# An antibody Fv on the helices and strands of acylphosphatase

The antibody covers a patch of acylphosphatase made of two helices, an acidic loop leading into one of them, and the neighbouring strands. Its heavy chain lies over the strands and one helix, while its light chain reaches across both helices.

Target sequence: MNTYKLIVTGRVQKVGYRRFVIEMAETLGYRGYVKNTTDGNVEVVINASYEEDLEFFISKLYDGSMFSHVEDVTCQKIDSCIFRSFEKRS

Starting Fv: VH: EVQLVQSGAEVKKPGASVKVSCKASGYTGTVLIIHWVRQAPGQGLEWIGYIFAQDDFTTYRRKFQGRVTMTADTSTSTVYMELSSLRSEDTAVYYCARRDYSRKFYGLAYWGQGTLVTVSS VL: DVQVTQSPSSLSASVGDRVTITCRSSQSLRDFFGRNLLSWYLHKPGKAPQLLIYEASNRLSGVPDRFSGSGSGTDFTLTISSLQPEDFATYYCQQSEYLPYTFGQGTKVEIK

Here is the predicted structure of the unmutated complex.
Amino acid sequence: MNTYKLIVTGRVQKVGYRRFVIEMAETLGYRGYVKNTTDGNVEVVINASYEEDLEFFISKLYDGSMFSHVEDVTCQKIDSCIFRSFEKRS
Amino acid sequence: EVQLVQSGAEVKKPGASVKVSCKASGYTGTVLIIHWVRQAPGQGLEWIGYIFAQDDFTTYRRKFQGRVTMTADTSTSTVYMELSSLRSEDTAVYYCARRDYSRKFYGLAYWGQGTLVTVSS
Amino acid sequence: DVQVTQSPSSLSASVGDRVTITCRSSQSLRDFFGRNLLSWYLHKPGKAPQLLIYEASNRLSGVPDRFSGSGSGTDFTLTISSLQPEDFATYYCQQSEYLPYTFGQGTKVEIK
Repeated sequence: MNTYKLIVTGRVQKVGYRRFVIEMAETLGYRGYVKNTTDGNVEVVINASYEEDLEFFISKLYDGSMFSHVEDVTCQKIDSCIFRSFEKRS
Repeated sequence: EVQLVQSGAEVKKPGASVKVSCKASGYTGTVLIIHWVRQAPGQGLEWIGYIFAQDDFTTYRRKFQGRVTMTADTSTSTVYMELSSLRSEDTAVYYCARRDYSRKFYGLAYWGQGTLVTVSS
Repeated sequence: DVQVTQSPSSLSASVGDRVTITCRSSQSLRDFFGRNLLSWYLHKPGKAPQLLIYEASNRLSGVPDRFSGSGSGTDFTLTISSLQPEDFATYYCQQSEYLPYTFGQGTKVEIK
């Protein structure tokens, strides 16, 4: 089980994007969190194993909410942190 | 425009290994995920797996577990697929391929030109 | 693994004929958002495969409008409304809802 930090860039704050991410992650069974960053992006952290389709999750992040527009998603493996649920942070 | 350029054809003996490269260019963003698909002569397309080039995330079809290794050099946007313990049945054209994230396509829209690997005595 | 099975394995047809190829999945390919993650490819000898249809029914830009996809859940169809000489090829469906991604065995379309 690995932990991935994704940064979503574009028109992604104040457009319902975090709510979209929470709903999608809970429906797909991902654990982690989503939060706004101070530089105007969205941070998504998830637990994923090799059996999970990380590309599929990234594809869903690009889909976005009605008024969002995703320009880029970066992905970095970070030190392991196991989550029990998917949370909104700040 | 997205381009995937593969290394040239290879001729190998049974028991050897082959390493095929795929250099990507023209894509937007930082996510580079490359799928590998092969076609043996007279056979259909067979998905091998994919690599997420920006970390060590790989997934392989079970039949290739233990024989395939995918790696990446992110500084050159190049991924590699190495297949070991080659057998005559591994003779095939090997393709790298990628989705188009900007148009939200879930199919493999971009393909390399293919690399013929021939395994013969 | 999710199996996708094409029918027929091969067919012969004349220019102008309507050709129908089916793809059946062992499990539903509908994702949570209601999209059917089934793609159709055309493959000619010596060329890379070419994506024709994504999400069951969406034609990729530049693909002639004689190609259409339909279906949902487990049953999908590729139709060529008026077969042209350049449509001699092998056609593959592929599911991308479940790992490992799997191709159908292919349907070879031969022009009489």

Residues are numbered sequentially along each chain, not by an antibody convention. Every structure here, and every gain, loss or lack of change, is computed rather than measured. Each trial mutates the baseline, the best design so far, which at first is the starting Fv.

## Around the acidic pair and the rim of the site

Trial 1 makes light-chain Leu37→Phe/Tyr101→His, and predicted affinity falls. In the baseline, Leu37 rests on target Phe56 and Tyr101 hydrogen-bonds to target Asp53. The variant cannot be placed reliably, so any explanation is an inference: phenylalanine may crowd its neighbour, or histidine may fall short of the acid.

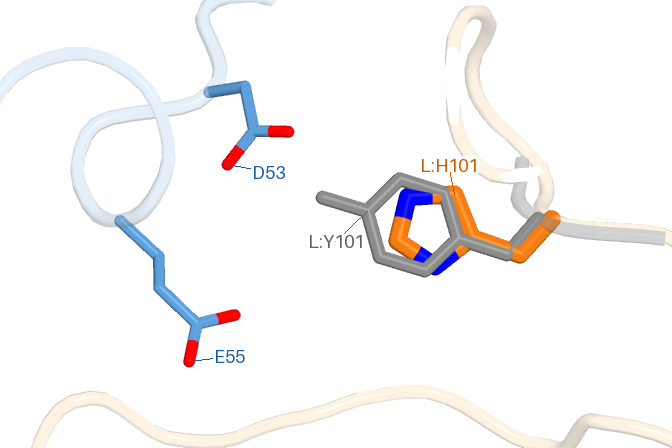
Light-chain Tyr101→His is overlaid on the baseline pose near target Asp53 and Glu55, with the old side chain gray, the new one orange and target residues blue. Throughout, dashed lines are the polar contacts of just the one model drawn; only those that persist from model to model count as bonds in the text.

With heavy-chain Asp56→Gly/Tyr101→Phe, trial 2 underperforms in silico and yields no dependable structure. Asp56 only grazes target Tyr50, whereas Tyr101 lies against target Glu55 and Tyr62 and hydrogen-bonds to the glutamate. Phenylalanine keeps the bulk without the bond, and glycine may loosen its loop; either could contribute.

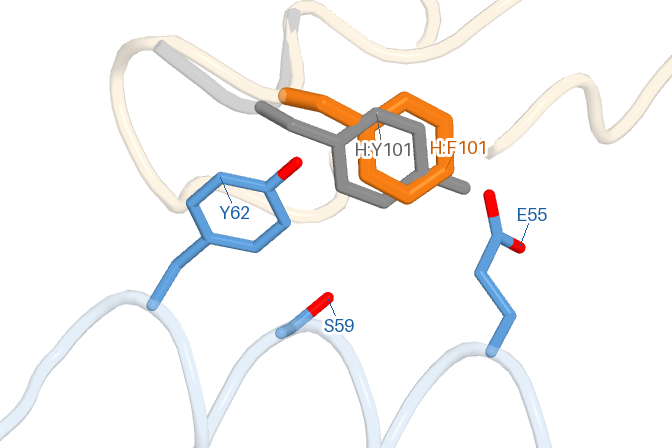
Heavy-chain Tyr101→Phe is overlaid on the baseline pose near target Glu55, Ser59 and Tyr62.

In trial 3, heavy-chain Val31→Ile/Tyr50→Lys weakens the modelled interaction. Val31 just brushes target Ile58 and Val73, while the mutated tyrosine hydrogen-bonds to target Asp53 and leans on Glu55. The variant's placement is uncertain, but a flexible lysine may replace a ring poorly, even beside two acids.

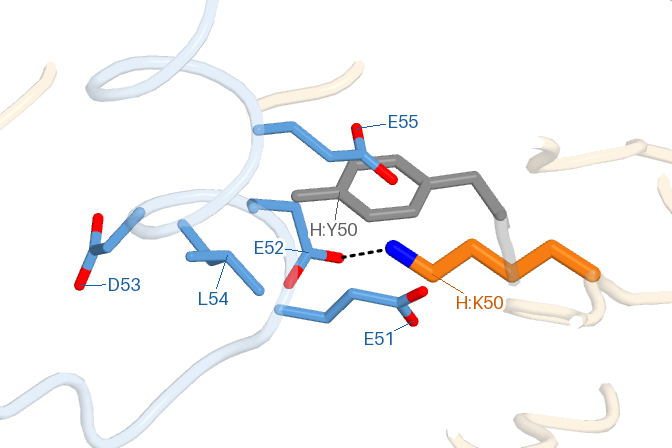
Heavy-chain Tyr50→Lys is shown with target residues Glu51 through Glu55.

Trial 4 tries heavy-chain Tyr50→Arg/Tyr101→Trp, and computed binding goes down. Both tyrosines flank target Glu55 in the baseline. Their replacements may be too long or bulky, though no trustworthy pose emerges to show it.

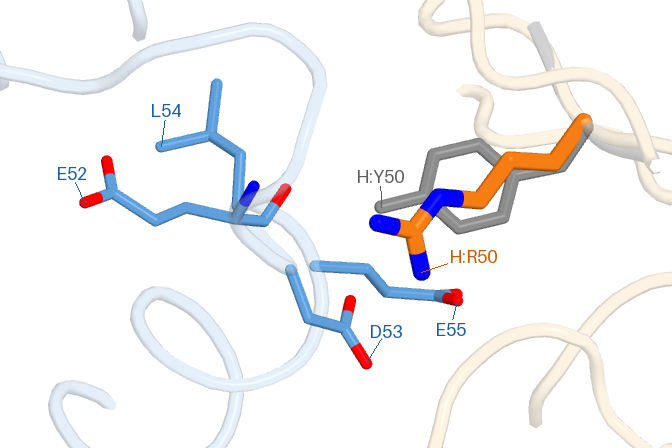
Heavy-chain Tyr50→Arg is overlaid on the baseline pose near target residues Glu52 through Glu55.

After heavy-chain Thr30→Arg/Asp56→Ser in trial 5, the modelled interface deteriorates. Thr30 sits against target Thr74, a close fit that a long arginine may not reproduce. With the new geometry unresolved, losing Asp56 beside target Tyr50 could also matter.

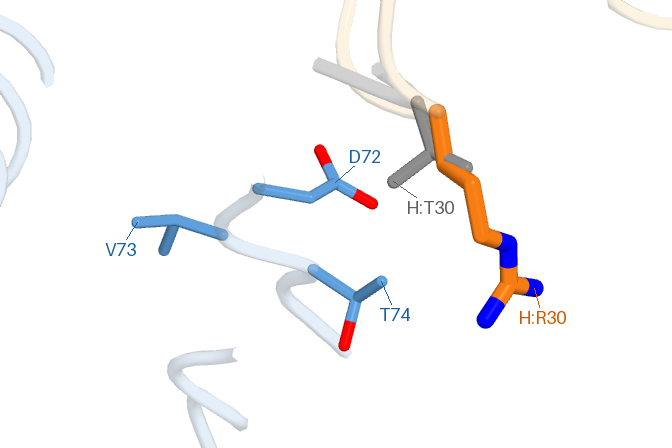
Heavy-chain Thr30→Arg is overlaid on the baseline pose near target Asp72, Val73 and Thr74.

Trial 6, heavy-chain Thr30→Leu/light-chain Asp31→Trp, underperforms in silico. It enlarges the side chain facing target Thr74 and removes the aspartate's salt bridge to target Lys60. Both sites may prefer small polar residues, but the new contacts cannot be assigned.

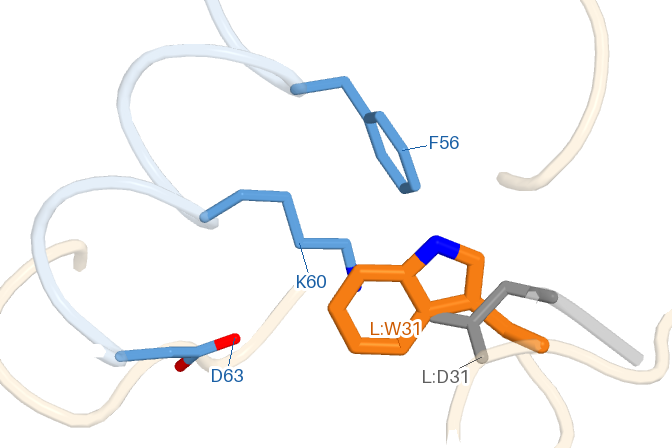
Light-chain Asp31→Trp is overlaid on the baseline pose near target Phe56, Lys60 and Asp63.

Light-chain Asp31→Asn/Tyr101→Ala lowers predicted affinity in trial 7 and leaves the pose in doubt. Asparagine lacks the charge that pairs with target Lys60, and alanine removes the ring beside target Asp53. Their effects cannot be separated here.

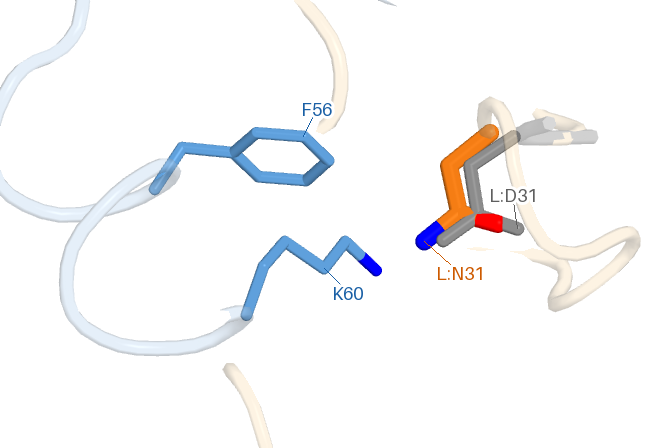
Light-chain Asp31→Asn is overlaid on the baseline pose near target Phe56 and Lys60.

## The seam between helix and strands

Trial 8 makes heavy-chain Asp55→Val/Arg99→Lys, and predicted affinity rises sharply. Asp55 touches target Tyr4 and Lys77; valine meets Tyr4, Cys75 and Gln76, plausibly covering these strands without the cost of burying a charge. Lys99 keeps the salt bridge to target Glu55 but drops arginine's hydrogen bond to Ser59. Elsewhere, heavy-chain Phe52 gains packing against target Ile58, as does light-chain Tyr101 against target Asp53. Neither mutation can be credited alone, and both enter the baseline.

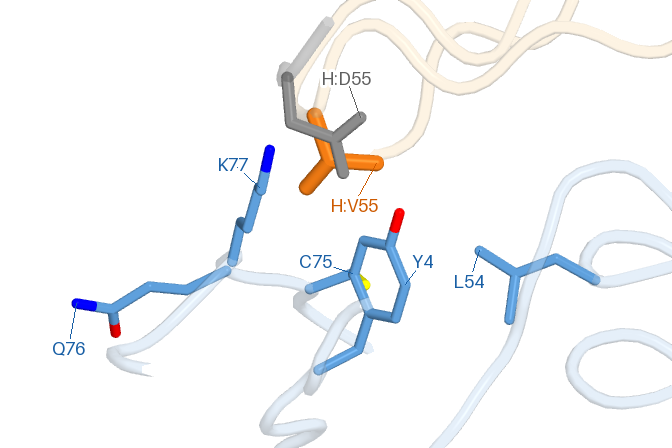
Heavy-chain Asp55→Val is shown with target Tyr4, Leu54, Cys75, Gln76 and Lys77.

With heavy-chain Val31→Phe/Tyr101→Leu in trial 9, the modelled interaction gets far weaker, and no reliable pose remains. Val31 skims target Val73, where a phenyl ring might collide with the strand. Leucine, meanwhile, cannot make the tyrosine's hydrogen bond to target Glu55.

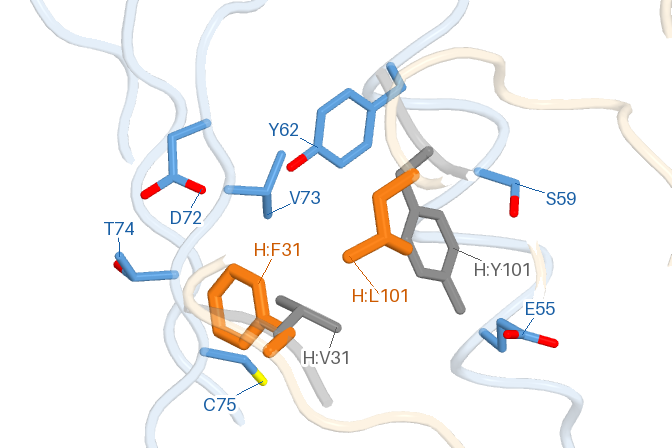
Heavy-chain Val31→Phe/Tyr101→Leu is overlaid on the baseline pose near target Glu55, Tyr62, Val73 and Thr74.

Trial 10, heavy-chain Tyr101→Leu/Phe105→Ile, outperforms the baseline in silico and replaces it. Leucine gives up the hydrogen bond but still touches target Glu55 and Tyr62, and adds Ile58, a suitable nonpolar partner. Heavy-chain position 105 makes no lasting target contact before or after. Heavy-chain Ser102 now meets target Tyr62, and light-chain Asp31 meets target Phe56. Since the same leucine appears in trial 9, Phe31 is the likelier cause of that loss.

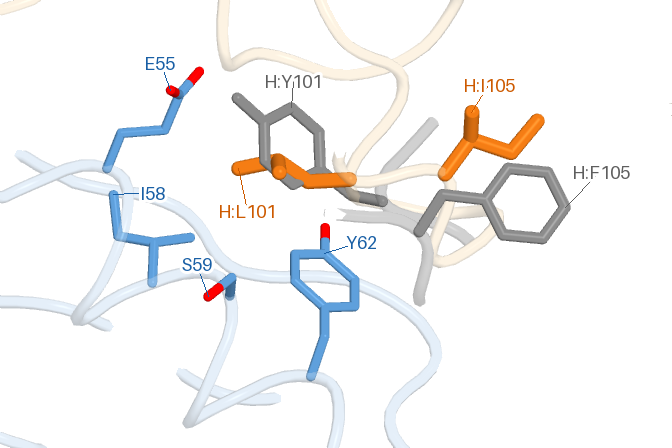
Heavy-chain Tyr101→Leu/Phe105→Ile is shown with target Glu55, Ile58, Ser59 and Tyr62.

In trial 11, heavy-chain Phe52→Leu/light-chain Phe32→Pro improves the modelled interface, and both mutations are carried forward. Leucine retains target Leu54 and Cys75 but releases Ile58, while proline keeps the contact with target Thr27. The new contacts lie elsewhere: heavy-chain Thr30 hydrogen-bonds to target Asp72 through backbone and side chain, and heavy-chain Val31 reaches target Thr74. Smaller side chains may let the antibody settle closer to the strand.

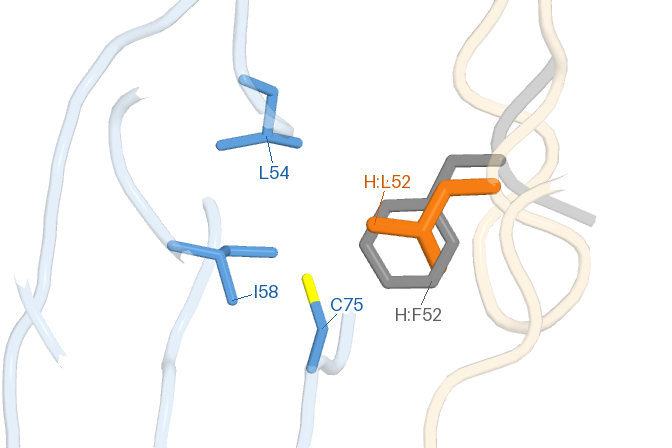
Heavy-chain Phe52→Leu is shown with target Leu54, Ile58 and Cys75.

## Charges along the central helix

Trial 12 makes heavy-chain Lys99→Met/light-chain Tyr101→Arg, and computed binding holds about level, so the baseline stays. Methionine touches target Glu55 without a salt bridge, while arginine replaces the tyrosine's contacts with salt bridges to target Asp53 and Glu55. One positive charge may be standing in for the other. Heavy-chain Leu101 also trades target Glu55 and Ile58 for Ser59.

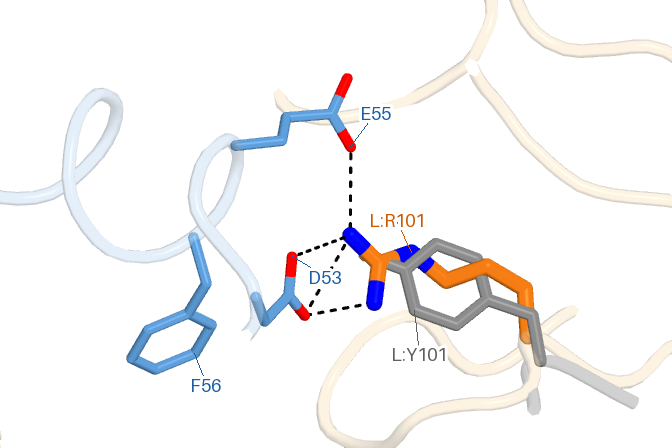
Light-chain Tyr101→Arg is shown with target Asp53, Glu55 and Phe56.

Heavy-chain Leu101→Met/light-chain Tyr101→Arg leaves predicted affinity essentially unchanged in trial 13 and is not kept. Arginine again bridges both acids, and methionine adds target Ser59 to leucine's contacts. Losses may offset this: heavy-chain Phe57, Thr59 and Ser102 part from target Ser49, Tyr50 and Tyr62, respectively.

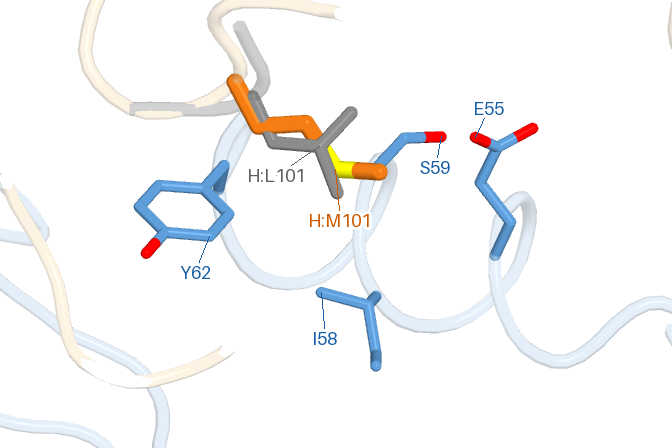
Heavy-chain Leu101→Met is shown with target Glu55, Ile58, Ser59 and Tyr62.

Trial 14, light-chain Arg35→Lys/Tyr101→Leu, roughly matches the baseline in silico without replacing it. Arg35 pairs with target Asp63 but sits near the positive Lys60; lysine hardly reaches either, perhaps shedding attraction and repulsion together. Leucine loses the tyrosine's hold on target Asp53, suggesting that this hydrogen bond is dispensable.

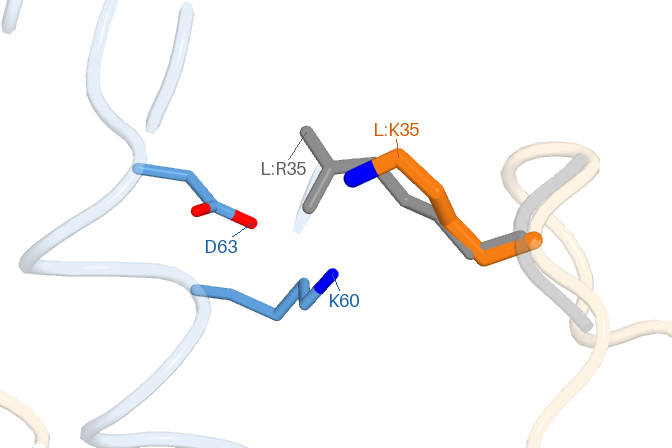
Light-chain Arg35→Lys is shown with target Lys60 and Asp63.

With heavy-chain Ser102→Glu/light-chain Tyr101→Ala in trial 15, computed binding goes down steeply, and the variant has no credible placement. Ser102 lies against target Tyr62, where glutamate could be crowded, or repelled by the adjacent Asp63. Alternatively, alanine may leave a gap beside target Asp53 that tyrosine, arginine and leucine all fill.

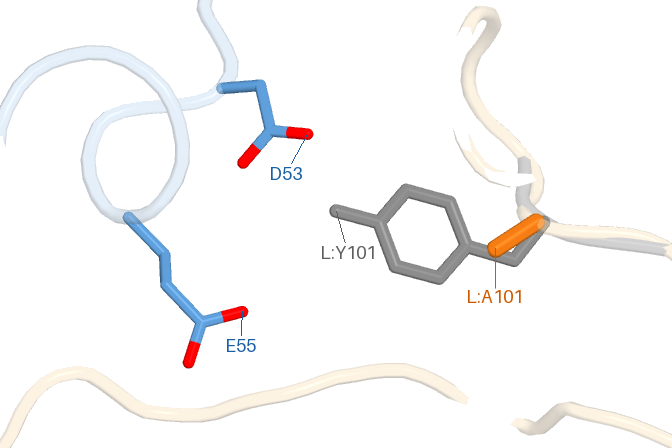
Light-chain Tyr101→Ala is overlaid on the baseline pose near target Asp53 and Glu55.

## Aromatic contacts on the two helices

Trial 16 makes heavy-chain Val55→Thr/Tyr106→Arg, and the modelled interaction is about as strong as before, so neither is retained. Threonine, shaped like valine, keeps target Tyr4, Cys75 and Gln76 but loses Lys77, which valine touches in this baseline. Tyr106 lies on and hydrogen-bonds to target Ser59 and Asp63. Arginine bonds to the first and forms a salt bridge with the second, a benefit that nearby target Lys60 may cancel.

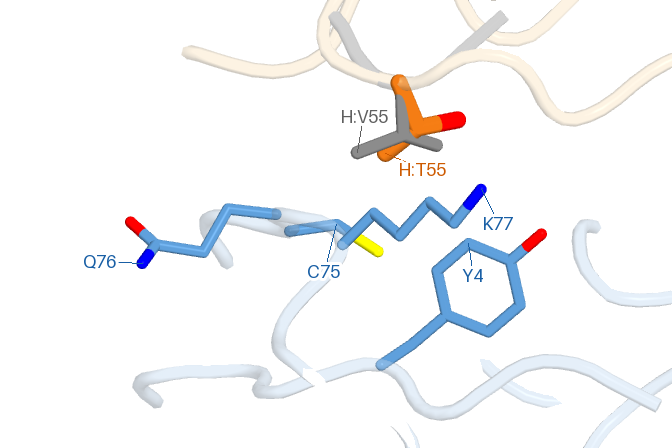
Heavy-chain Val55→Thr is shown with target Tyr4, Cys75, Gln76 and Lys77.

In trial 17, heavy-chain Thr59→Pro/light-chain Phe33→Met scarcely moves predicted affinity, and the baseline stands. Proline swaps a hydrogen bond to the backbone of target Tyr50 for packing, while the heavy-chain Asp56 backbone gains a bond to that residue. Methionine keeps target Met24, Thr27 and Lys60 but loses Leu28 and Phe56. Light-chain Pro32 picks up Leu28, so neighbours appear to compensate at both sites.

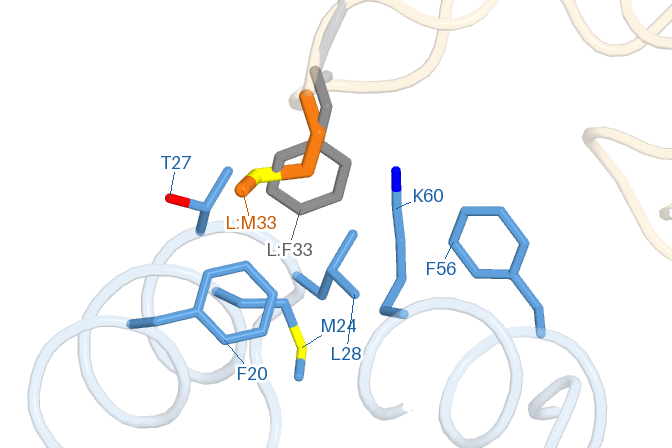
Light-chain Phe33→Met is shown with target Met24, Thr27, Leu28, Phe56 and Lys60.

Trial 18 tries heavy-chain Tyr50→His/light-chain Arg35→Ser, and computed binding stays much the same, so the pair is set aside. The tyrosine hydrogen-bonds to target Asp53 and the backbone of Leu54 and Glu55, whereas histidine only grazes the acids. Serine loses the salt bridge to target Asp63, along with the proximity to Lys60. The contacts do not explain why so much loss is tolerated.

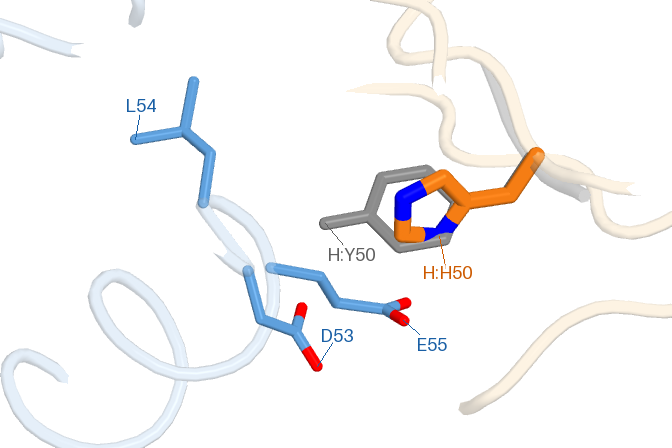
Heavy-chain Tyr50→His is shown with target Asp53, Leu54 and Glu55.

## The whole interface

The best design overall comes from trial 11. It carries heavy-chain Phe52→Leu/Asp55→Val/Arg99→Lys/Tyr101→Leu/Phe105→Ile and light-chain Phe32→Pro, far outperforms the start in silico, and has a confidently predicted interface.

Final Fv: VH: EVQLVQSGAEVKKPGASVKVSCKASGYTGTVLIIHWVRQAPGQGLEWIGYILAQVDFTTYRRKFQGRVTMTADTSTSTVYMELSSLRSEDTAVYYCARKDLSRKIYGLAYWGQGTLVTVSS VL: DVQVTQSPSSLSASVGDRVTITCRSSQSLRDPFGRNLLSWYLHKPGKAPQLLIYEASNRLSGVPDRFSGSGSGTDFTLTISSLQPEDFATYYCQQSEYLPYTFGQGTKVEIK

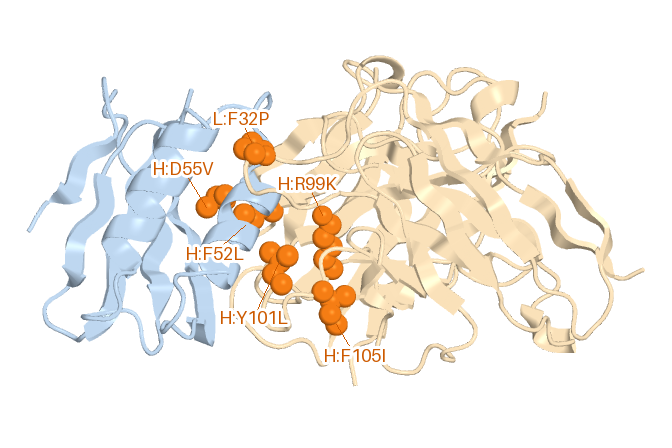
The final complex shows the target in pale blue and the binder in pale orange, with side chains that differ from the start as orange spheres.

The predictions favor a binder that surrounds target Asp53 and Glu55 with hydrogen-bond donors and a positive charge. Heavy-chain His35, Tyr50 and Lys99 do this with light-chain Tyr101, though the charge can apparently move to light-chain position 101. Beside this polar centre, they favor moderate aliphatic side chains: heavy-chain Leu52 and Val55 around target Cys75, and heavy-chain Leu101 on target Ile58 and Tyr62.

At the edges, heavy-chain Thr30 bonds to target Asp72, heavy-chain Phe57 covers target Tyr4 and Tyr50, and tyrosine or arginine at heavy-chain position 106 engages target Ser59 and Asp63. Phenylalanine or methionine at light-chain position 33 suits the helix bearing target Met24.

Because all mutations come in pairs, the warnings are tentative. The predictions disfavor larger residues at heavy-chain positions 30 and 31, lysine or arginine at heavy-chain 50, glutamate at heavy-chain 102, and alanine or histidine at light-chain 101. Variants replacing heavy-chain Asp56 or light-chain Asp31 also fare poorly, and those with extra salt bridges show no clear rise in predicted affinity.